Designing a minibinder for a fervidolysin-like prodomain

The target is a fervidolysin-like N-terminal prodomain domain-containing protein from the Cyanobacteriota/Melainabacteria group.

Target sequence: MPDSPQHVPNQILLMIKSATSDQEAAAAIAKCGGVIIKQNSNGRLRSVLIEAKDVESTIEQLKLSNCFDAIQPNYISKIPE

Starting binder: MSEKEEKKEKIEKFEKLLKLFKEEAKRIAKEKGVKDYKKMYFSPELAMPLKVLINFMLNVKKEFPDVYEKLKKLFKKMLNQ

A model of the two together, with the target as the first chain:
């Protein structure tokens, strides 16, 4: 049995901080070589799905940007029972 | 940062995200004229934010399974009708 959740390769799921503009978030993503695949730009819970070659390295760079409340691999997820 | 302090920080951040998710569901429900805002939790508008919450929990599970169990309880409490 796998010990950890499976994830979609080379994809990272983000939540933008309320104080961070869409432009700031996009710049931080581009700076680390990420490519935006999908985003929700309405409301307070702005989420972004990105593609990146090296998920672990990209996650660390995104943490340093301070633009995001959540940064994690795009896990294949189900609502916990 | 100590392991204990890191665990506390993850719990507090998740609690904040849950609160924002609930507030956004209420805002969308009001906009659509839906009285029961909990119906918005699984709406298309909140699909990506919901996935962020689930992925946050799964990412925590990798490092701190005991914290994951607590986050799962908080998440299920929010979903309760």
């Amino acid at each position: 049995m796998p010990d950890s959740p499976q994830h979609v390769p080379n994809q990272i799921l983000l939540m933008i901080k309320s104080a961070t503009s869409d432009q700031e978030a996009a710049a931080a993503i581009a700076k680390c070589g990420g490519v935006i695949i999908k985003q929700n730009s309405n409301g307070r819970l702005r989420s972004v799905l990105i593609e990146a070659k090296d998920v672990e390295s990209t996650i660390e760079q995104l943490k340093l940007s301070n633009c995001f409340d959540a940064i994690q691999p795009n896990y294949i997820s189900k609502i916990p029972e | 940062m100590s392991e204990k302090e890191e665990k506390k920080e993850k719990i507090e951040k998740f609690e904040k995200l849950l609160k924002l998710f609930k507030e956004e569901a209420k805002r969308i429900a009001k906009e659509k004229g839906v009285k029961d805002y909990k119906k918005m939790y699984f709406s298309p508008e909140l699909a990506m934010p919901l996935k962020v919450l689930i992925n946050f929990m799964l990412n925590v599970k990798k490092e701190f399974p005991d914290v994951y169990e607590k986050l799962k309880k908080l998440f299920k409490k929010m979903l309760n009708q």

All structures and outcomes here are computational predictions of the binding interface, not measurements.

The first variant changes binder Met48 to Val and Glu63 to Lys in helix 3, and Gln81 to Glu at the tail. It scores far below the starting design, which remains the baseline, and cannot be placed confidently. Only Met48 had steady contacts, spanning target Lys38, Gln39 and Ser47 to Leu49. A shorter, branched valine may fit poorly there, though the edits cannot be separated.

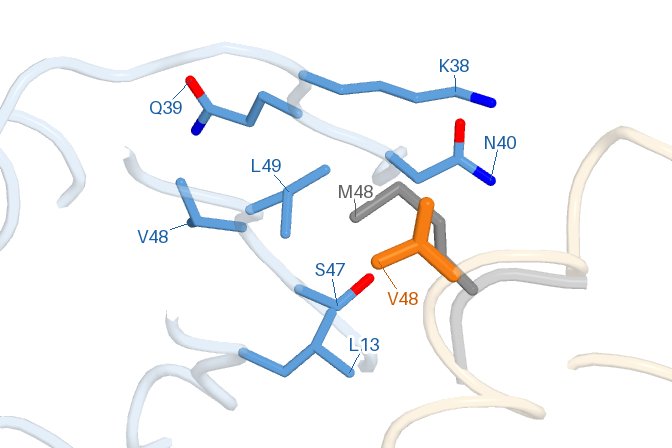
Met48 to Val near target Lys38 and Ser47 to Leu49, with the old side chain gray, the new orange and the target blue. Here and below, any dashes link polar atoms that lie close in one sampled model; only those that persist from model to model count as bonds in the text.

Binder Val52 to His, in helix 3, sends computed binding sharply down. No reliable pose emerges. Valine rests against target Leu13 and Met15, a hydrophobic strand surface that probably cannot accommodate a larger, polar ring.

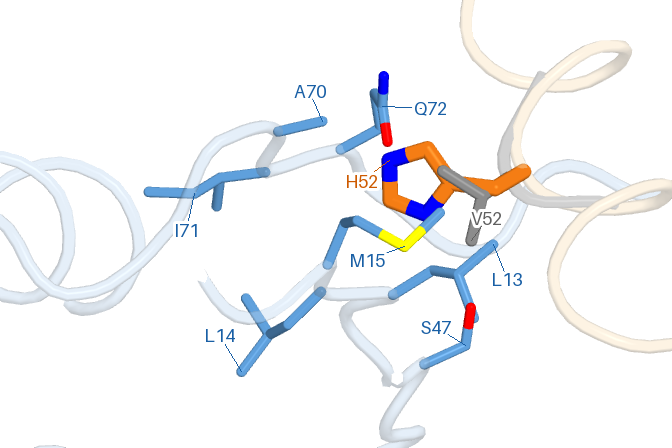
Val52 to His beside target Leu13 and Met15.

Next come Lys13 to Glu and Glu24 to His in helix 1, with Leu79 to Ile in helix 4. The variant scores far below the baseline, and its placement is uncertain. Binder Glu24 had touched target Leu45, while binder positions 13 and 79 only grazed the target. The new glutamate might be repelled by target Asp69.

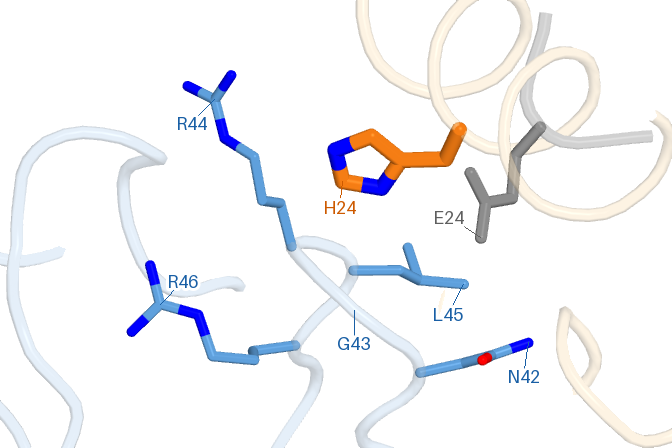
Glu24 to His beside target Arg44 and Leu45.

With Pro49 to Lys in helix 3, the modelled interaction gets much weaker. Proline lies against target Leu45. Lysine keeps that contact, reaches Asn40 and hydrogen-bonds to the backbone of Asn42 and Leu45. These additions do not explain the loss; perhaps the site needs proline's compact rigidity.

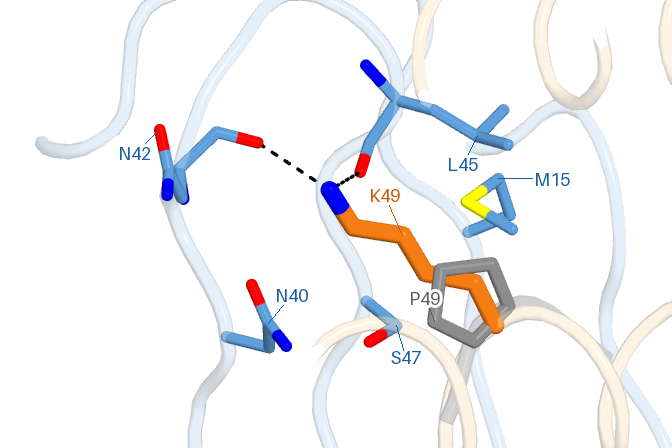
Pro49 to Lys near target Asn40, Asn42 and Leu45.

Combining Lys13 to Met, Leu58 to Ile in helix 3 and Lys72 to Glu in helix 4 leaves computed binding about level, so the baseline stays. Binder Met13 touches target Asp69, and binder Lys16 forms a salt bridge to it. Ile58 keeps target Pro5 and Tyr75 but loses Ser77, and the binder releases target Ile79 and Pro80. Gains and losses may cancel.

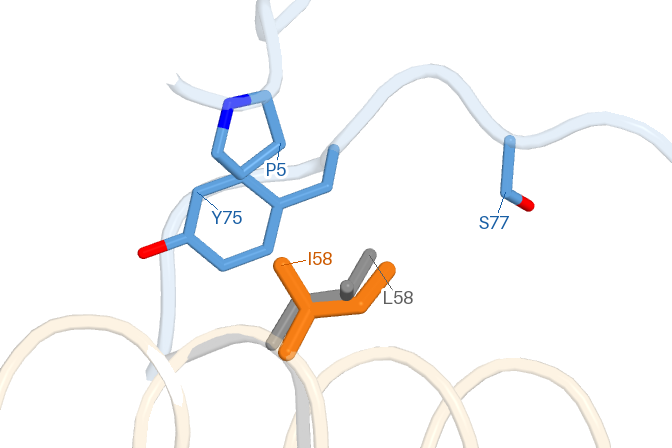
Leu58 to Ile near target Pro5, Tyr75 and Ser77.

Lys13 to Arg, alone, scores above the baseline and replaces it. Like lysine, arginine only brushes target Asp69, but binder Lys16 now forms a salt bridge there and binder Lys62 reaches target Pro5. The benefit may be indirect, although both contacts also appeared in the previous variant without a gain.

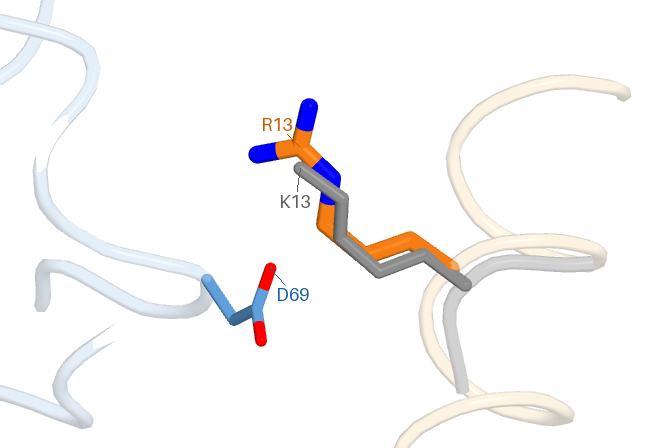
Lys13 to Arg near target Asp69.

The next variant carries Arg13 to Phe and Leu20 to Glu in helix 1, and Ile54 to Val in helix 3. Computed binding falls steeply. Phe13 meets target Asp69 without a complementary charge, Glu20 puts an acid against hydrophobic target Leu45, and the shorter Val54 hardly reaches target Ile79. Any of these could contribute.

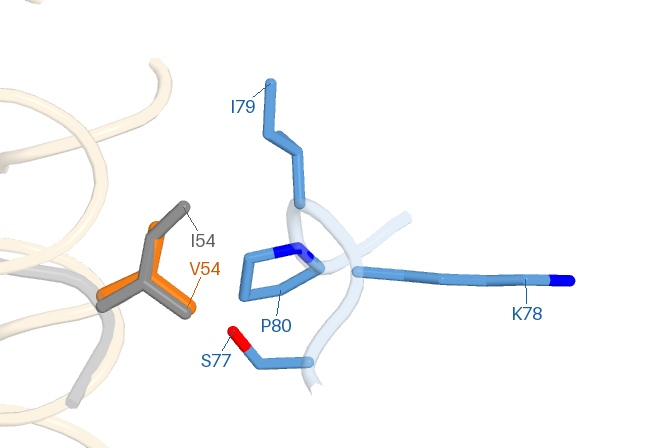
Ile54 to Val near target Ile79 and Pro80.

Met48 to Ala, Ile54 to Phe and Lys62 to Arg, all in helix 3, weaken the modelled interaction. Ala48 retains only target Asn40 from methionine's broad footprint. Phe54 still meets target Ile79, while Arg62 touches target Tyr75 without lysine's hydrogen bond. Binder Arg13 also approaches the like charge of target Lys17, so blame is hard to assign.

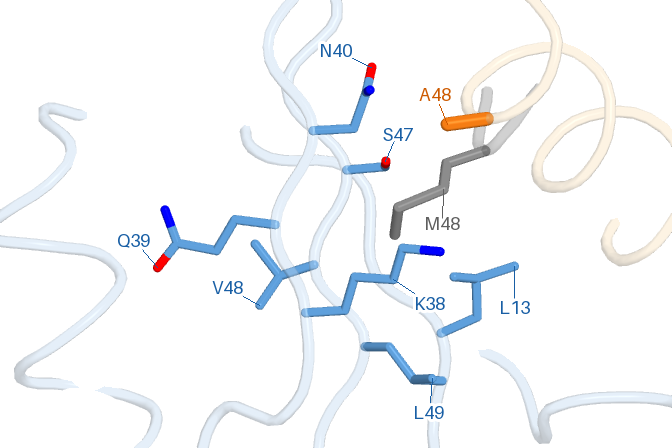
Met48 to Ala near target Lys38, Asn40 and Ser47 to Leu49.

Arg13 to Lys, Leu17 to Glu in helix 1 and Lys72 to Tyr together score far below the baseline. Tyr72 preserves the contact with target Pro80, and Lys13 bonds to the backbone of target Asp69. However, binder Glu17 sits near that aspartate and the Lys16 salt bridge disappears. Repulsion plausibly adds to the cost of giving up arginine.

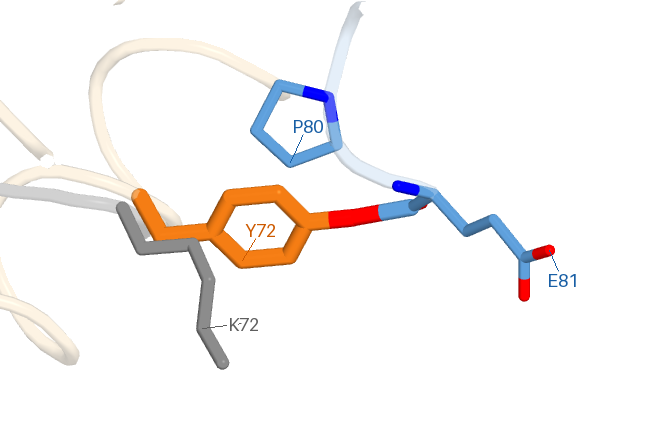
Lys72 to Tyr near target Pro80 and Glu81.

Computed binding goes down with Leu20 to Pro, Glu24 to Asp and Lys62 to Leu. Pro20 keeps target Leu45 and adds Arg44, Asp24 bonds to the backbone of both, and Leu62 trades target Tyr75 for Ser4. The bridge from binder Lys16 to target Asp69 is lost, and proline may strain helix 1.

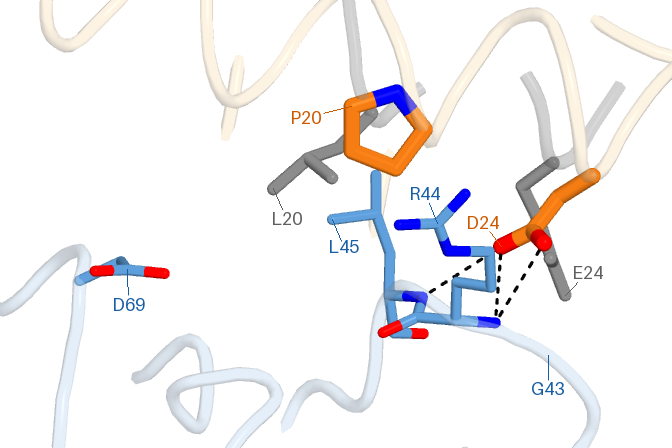
Leu20 to Pro and Glu24 to Asp near target Gly43, Arg44 and Leu45.

Lys62 to Phe scores about even with the baseline and is not kept. The ring lies on target Ser4 and Pro5, giving up lysine's hydrogen bond to Tyr75. That bond therefore seems replaceable.

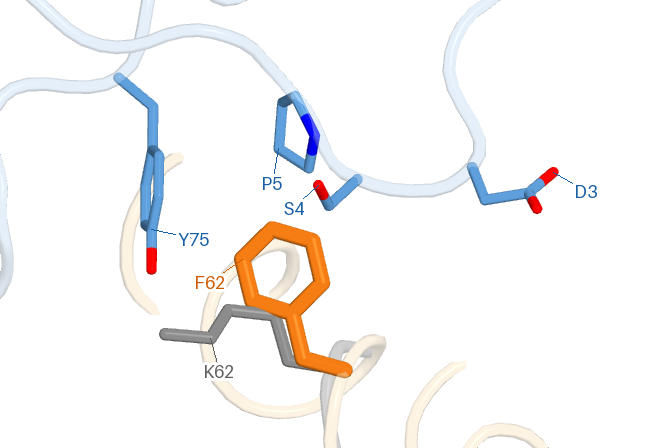
Lys62 to Phe near target Ser4, Pro5 and Tyr75.

When Lys51 in helix 3 becomes Gly, the modelled interaction gets weaker. Lysine lays its carbon chain on target Leu13 and hydrogen-bonds to Asn74 and the Tyr75 backbone. Glycine offers no side chain to replace these contacts and may also loosen the helix.

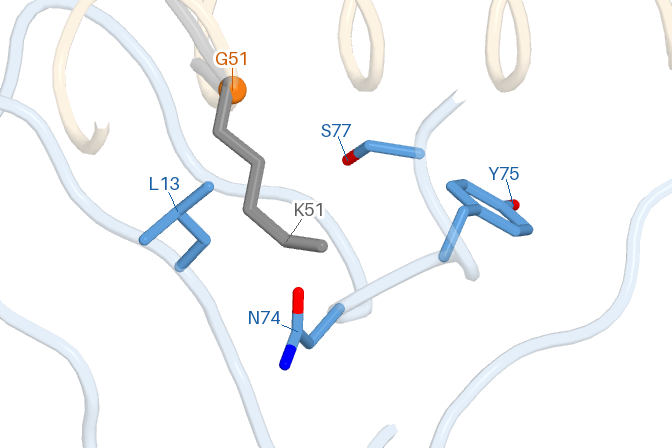
Lys51 to Gly near target Leu13, Asn74 and Tyr75.

Arg27 to Leu in helix 1, Asn55 to Ser in helix 3 and Lys76 to Val in helix 4 raise computed binding, and all three enter the baseline. Leu27 rests on target Arg44, which now forms a salt bridge with binder Glu24; removing a nearby positive charge may help. Ser55 leaves target Leu13 and bonds to the backbone of Tyr75 instead of Pro73. Val76 keeps touching target Glu81, and binder Leu17 settles on target Asp69 and Ala70. No edit can be credited individually.

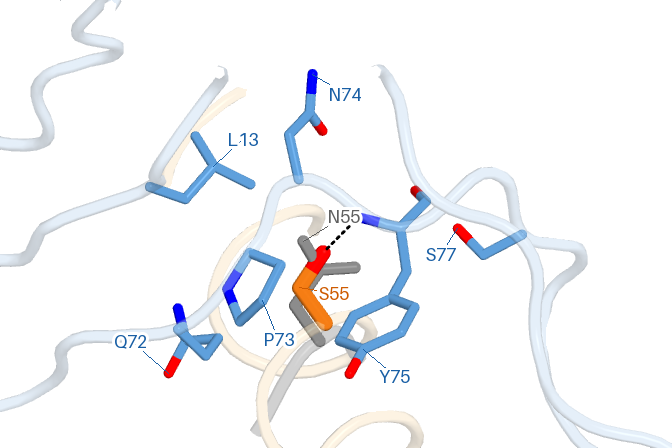
Asn55 to Ser near target Gln72, Pro73 and Tyr75.

Ser55 to Lys scores far below this baseline. Lysine keeps the bond to target Tyr75's backbone and adds one to Ser77, but binder Lys51 loses target Asn74 and binder Leu58 leaves target Pro5 and Tyr75. The long, charged side chain apparently displaces its neighbours.

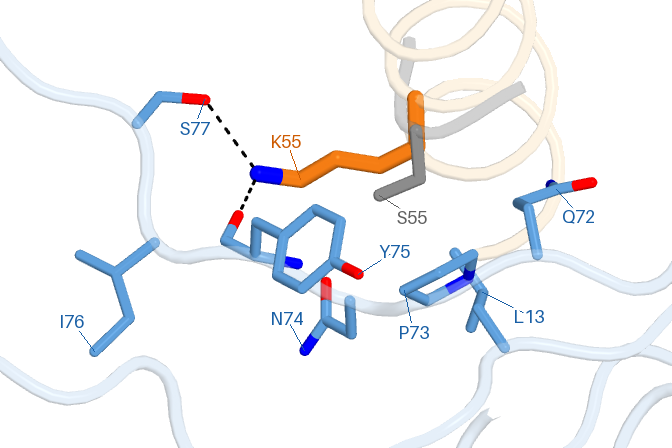
Ser55 to Lys near target Asn74, Tyr75 and Ser77.

With Leu17 to His, Lys51 to Asn and, in helix 4, Phe75 to Ile, computed binding drops heavily. His17 adds target Met15, but Asn51 lacks lysine's hydrogen bonds and Ile75 loses target Pro80. Binder Glu24 and Leu27 also leave target Arg44, so the damage may be spread widely.

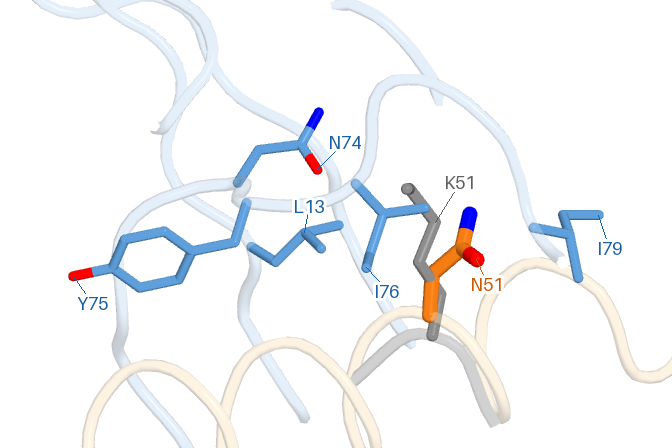
Lys51 to Asn near target Leu13, Asn74 and Ile76.

Met48 to Ala, Lys51 to Glu and Asn59 to Gln, all in helix 3, leave the modelled interaction essentially unchanged, and the baseline stands. Ala48 again keeps only target Asn40. Glu51 exchanges lysine's partners for target Ile76 and a salt bridge with Lys78, while Gln59 retains its bond to target Tyr75 and adds Pro73. These contacts may compensate; neither Met48 nor Lys51 appears indispensable.

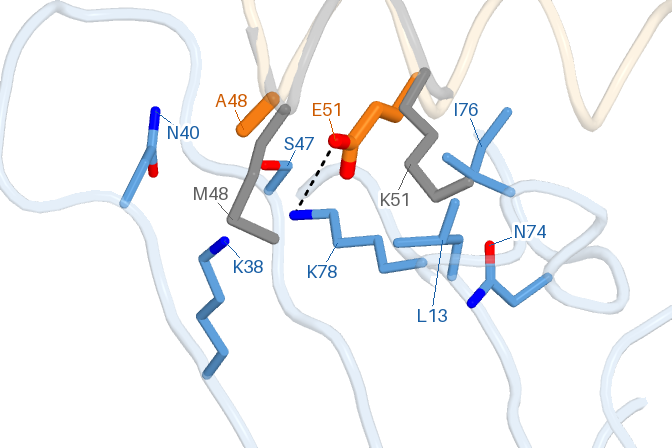
Met48 to Ala and Lys51 to Glu near target Asn40, Ile76 and Lys78.

Pro49 to Lys, made on the current baseline, scores far below it. Lysine forms the same backbone bonds as before, while binder Leu17 leaves target Asp69 and Ala70. The repeated loss suggests a poor local fit that shifts helix 1.

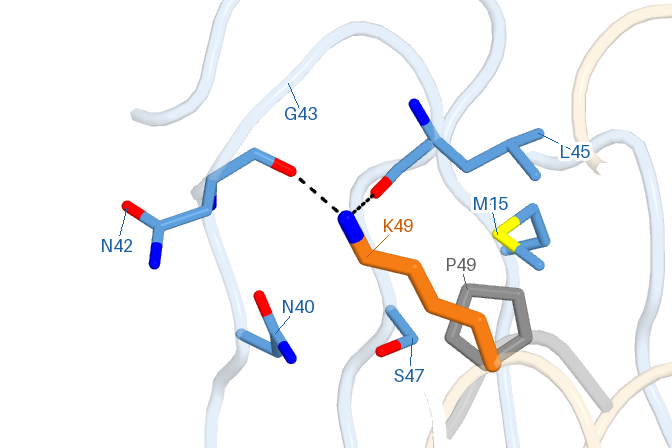
Pro49 to Lys near target Asn42, Leu45 and Ser47.

Leu27 to Gln, Lys51 to Tyr and Leu58 to Ser make the modelled interaction much weaker. Gln27 stays on target Arg44, and Tyr51 spreads from target Leu13 to Pro80. Yet Ser58 loses target Pro5 and scarcely meets Tyr75, binder Val52 leaves target Leu13, and binder Ser55 loses its backbone partner. Tyrosine's wider footprint seemingly cannot offset this.

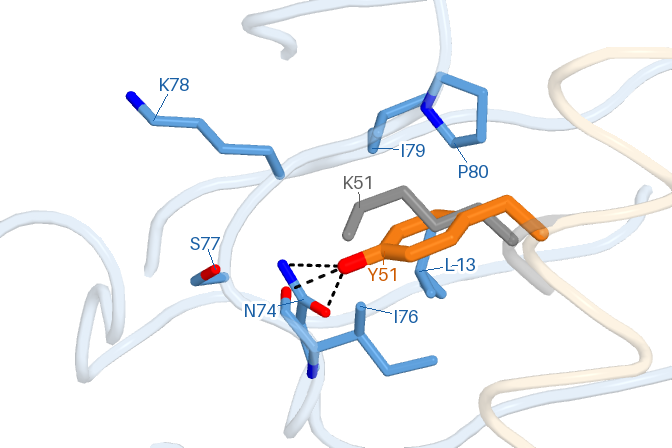
Lys51 to Tyr near target Leu13, Asn74, Ile76 and Lys78.

Lys16 to Asp in helix 1, Pro49 to Glu and Lys62 to Trp take computed binding far down. Asp16 forfeits the salt bridge to target Asp69. Glu49 hydrogen-bonds to target Asn40 and Ser47 but brings charge against Met15, and Trp62 lies on target Ser4 and Pro5. The lost bridge and the long side chain at 49 are both plausible causes.

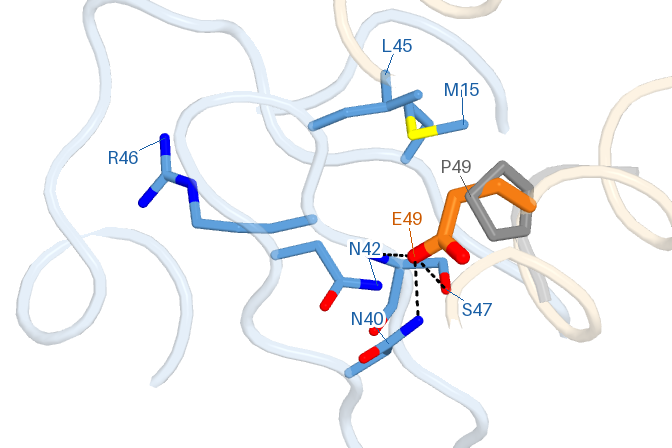
Pro49 to Glu near target Met15, Asn40 and Ser47.

The best design carries Lys13 to Arg, Arg27 to Leu, Asn55 to Ser and Lys76 to Val. It scores far above the start, with a confidently predicted interface.

Final binder: MSEKEEKKEKIERFEKLLKLFKEEAKLIAKEKGVKDYKKMYFSPELAMPLKVLISFMLNVKKEFPDVYEKLKKLFVKMLNQ

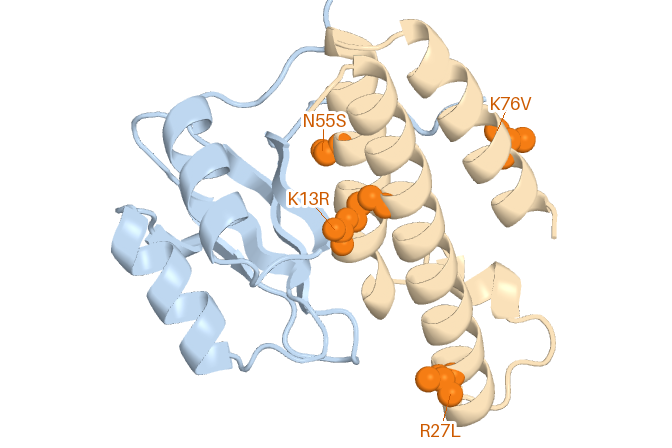
The final complex, with the target pale blue, the binder pale orange and the changed side chains as orange spheres.

The predictions favor compact side chains at the centre of helix 3: Pro49 against target Leu45, hydrophobic Val52 on target Leu13 and Met15, and small, polar Ser55 beside target Tyr75. Position 51 seems to need a polar partner, through either lysine or, in one combination, glutamate. Met48 covers the target's strands but is replaceable in some settings. Ile54, Leu58 and Phe75 supply nonpolar contact with target Ile79, Tyr75 and Pro80, respectively, while binder position 62 tolerates an aromatic ring.

Along helix 1, the predictions favor complementary charges. In the final model, Arg13 and Lys16 pair with target Asp69, and Glu24 and Glu31 with target Arg44, with leucines at 17, 20 and 27 in between. They disfavor acids near target Asp69, long charged residues at binder positions 49 and 55, histidine at 52 and glycine at 51, and they do not reliably reward extra hydrogen bonds.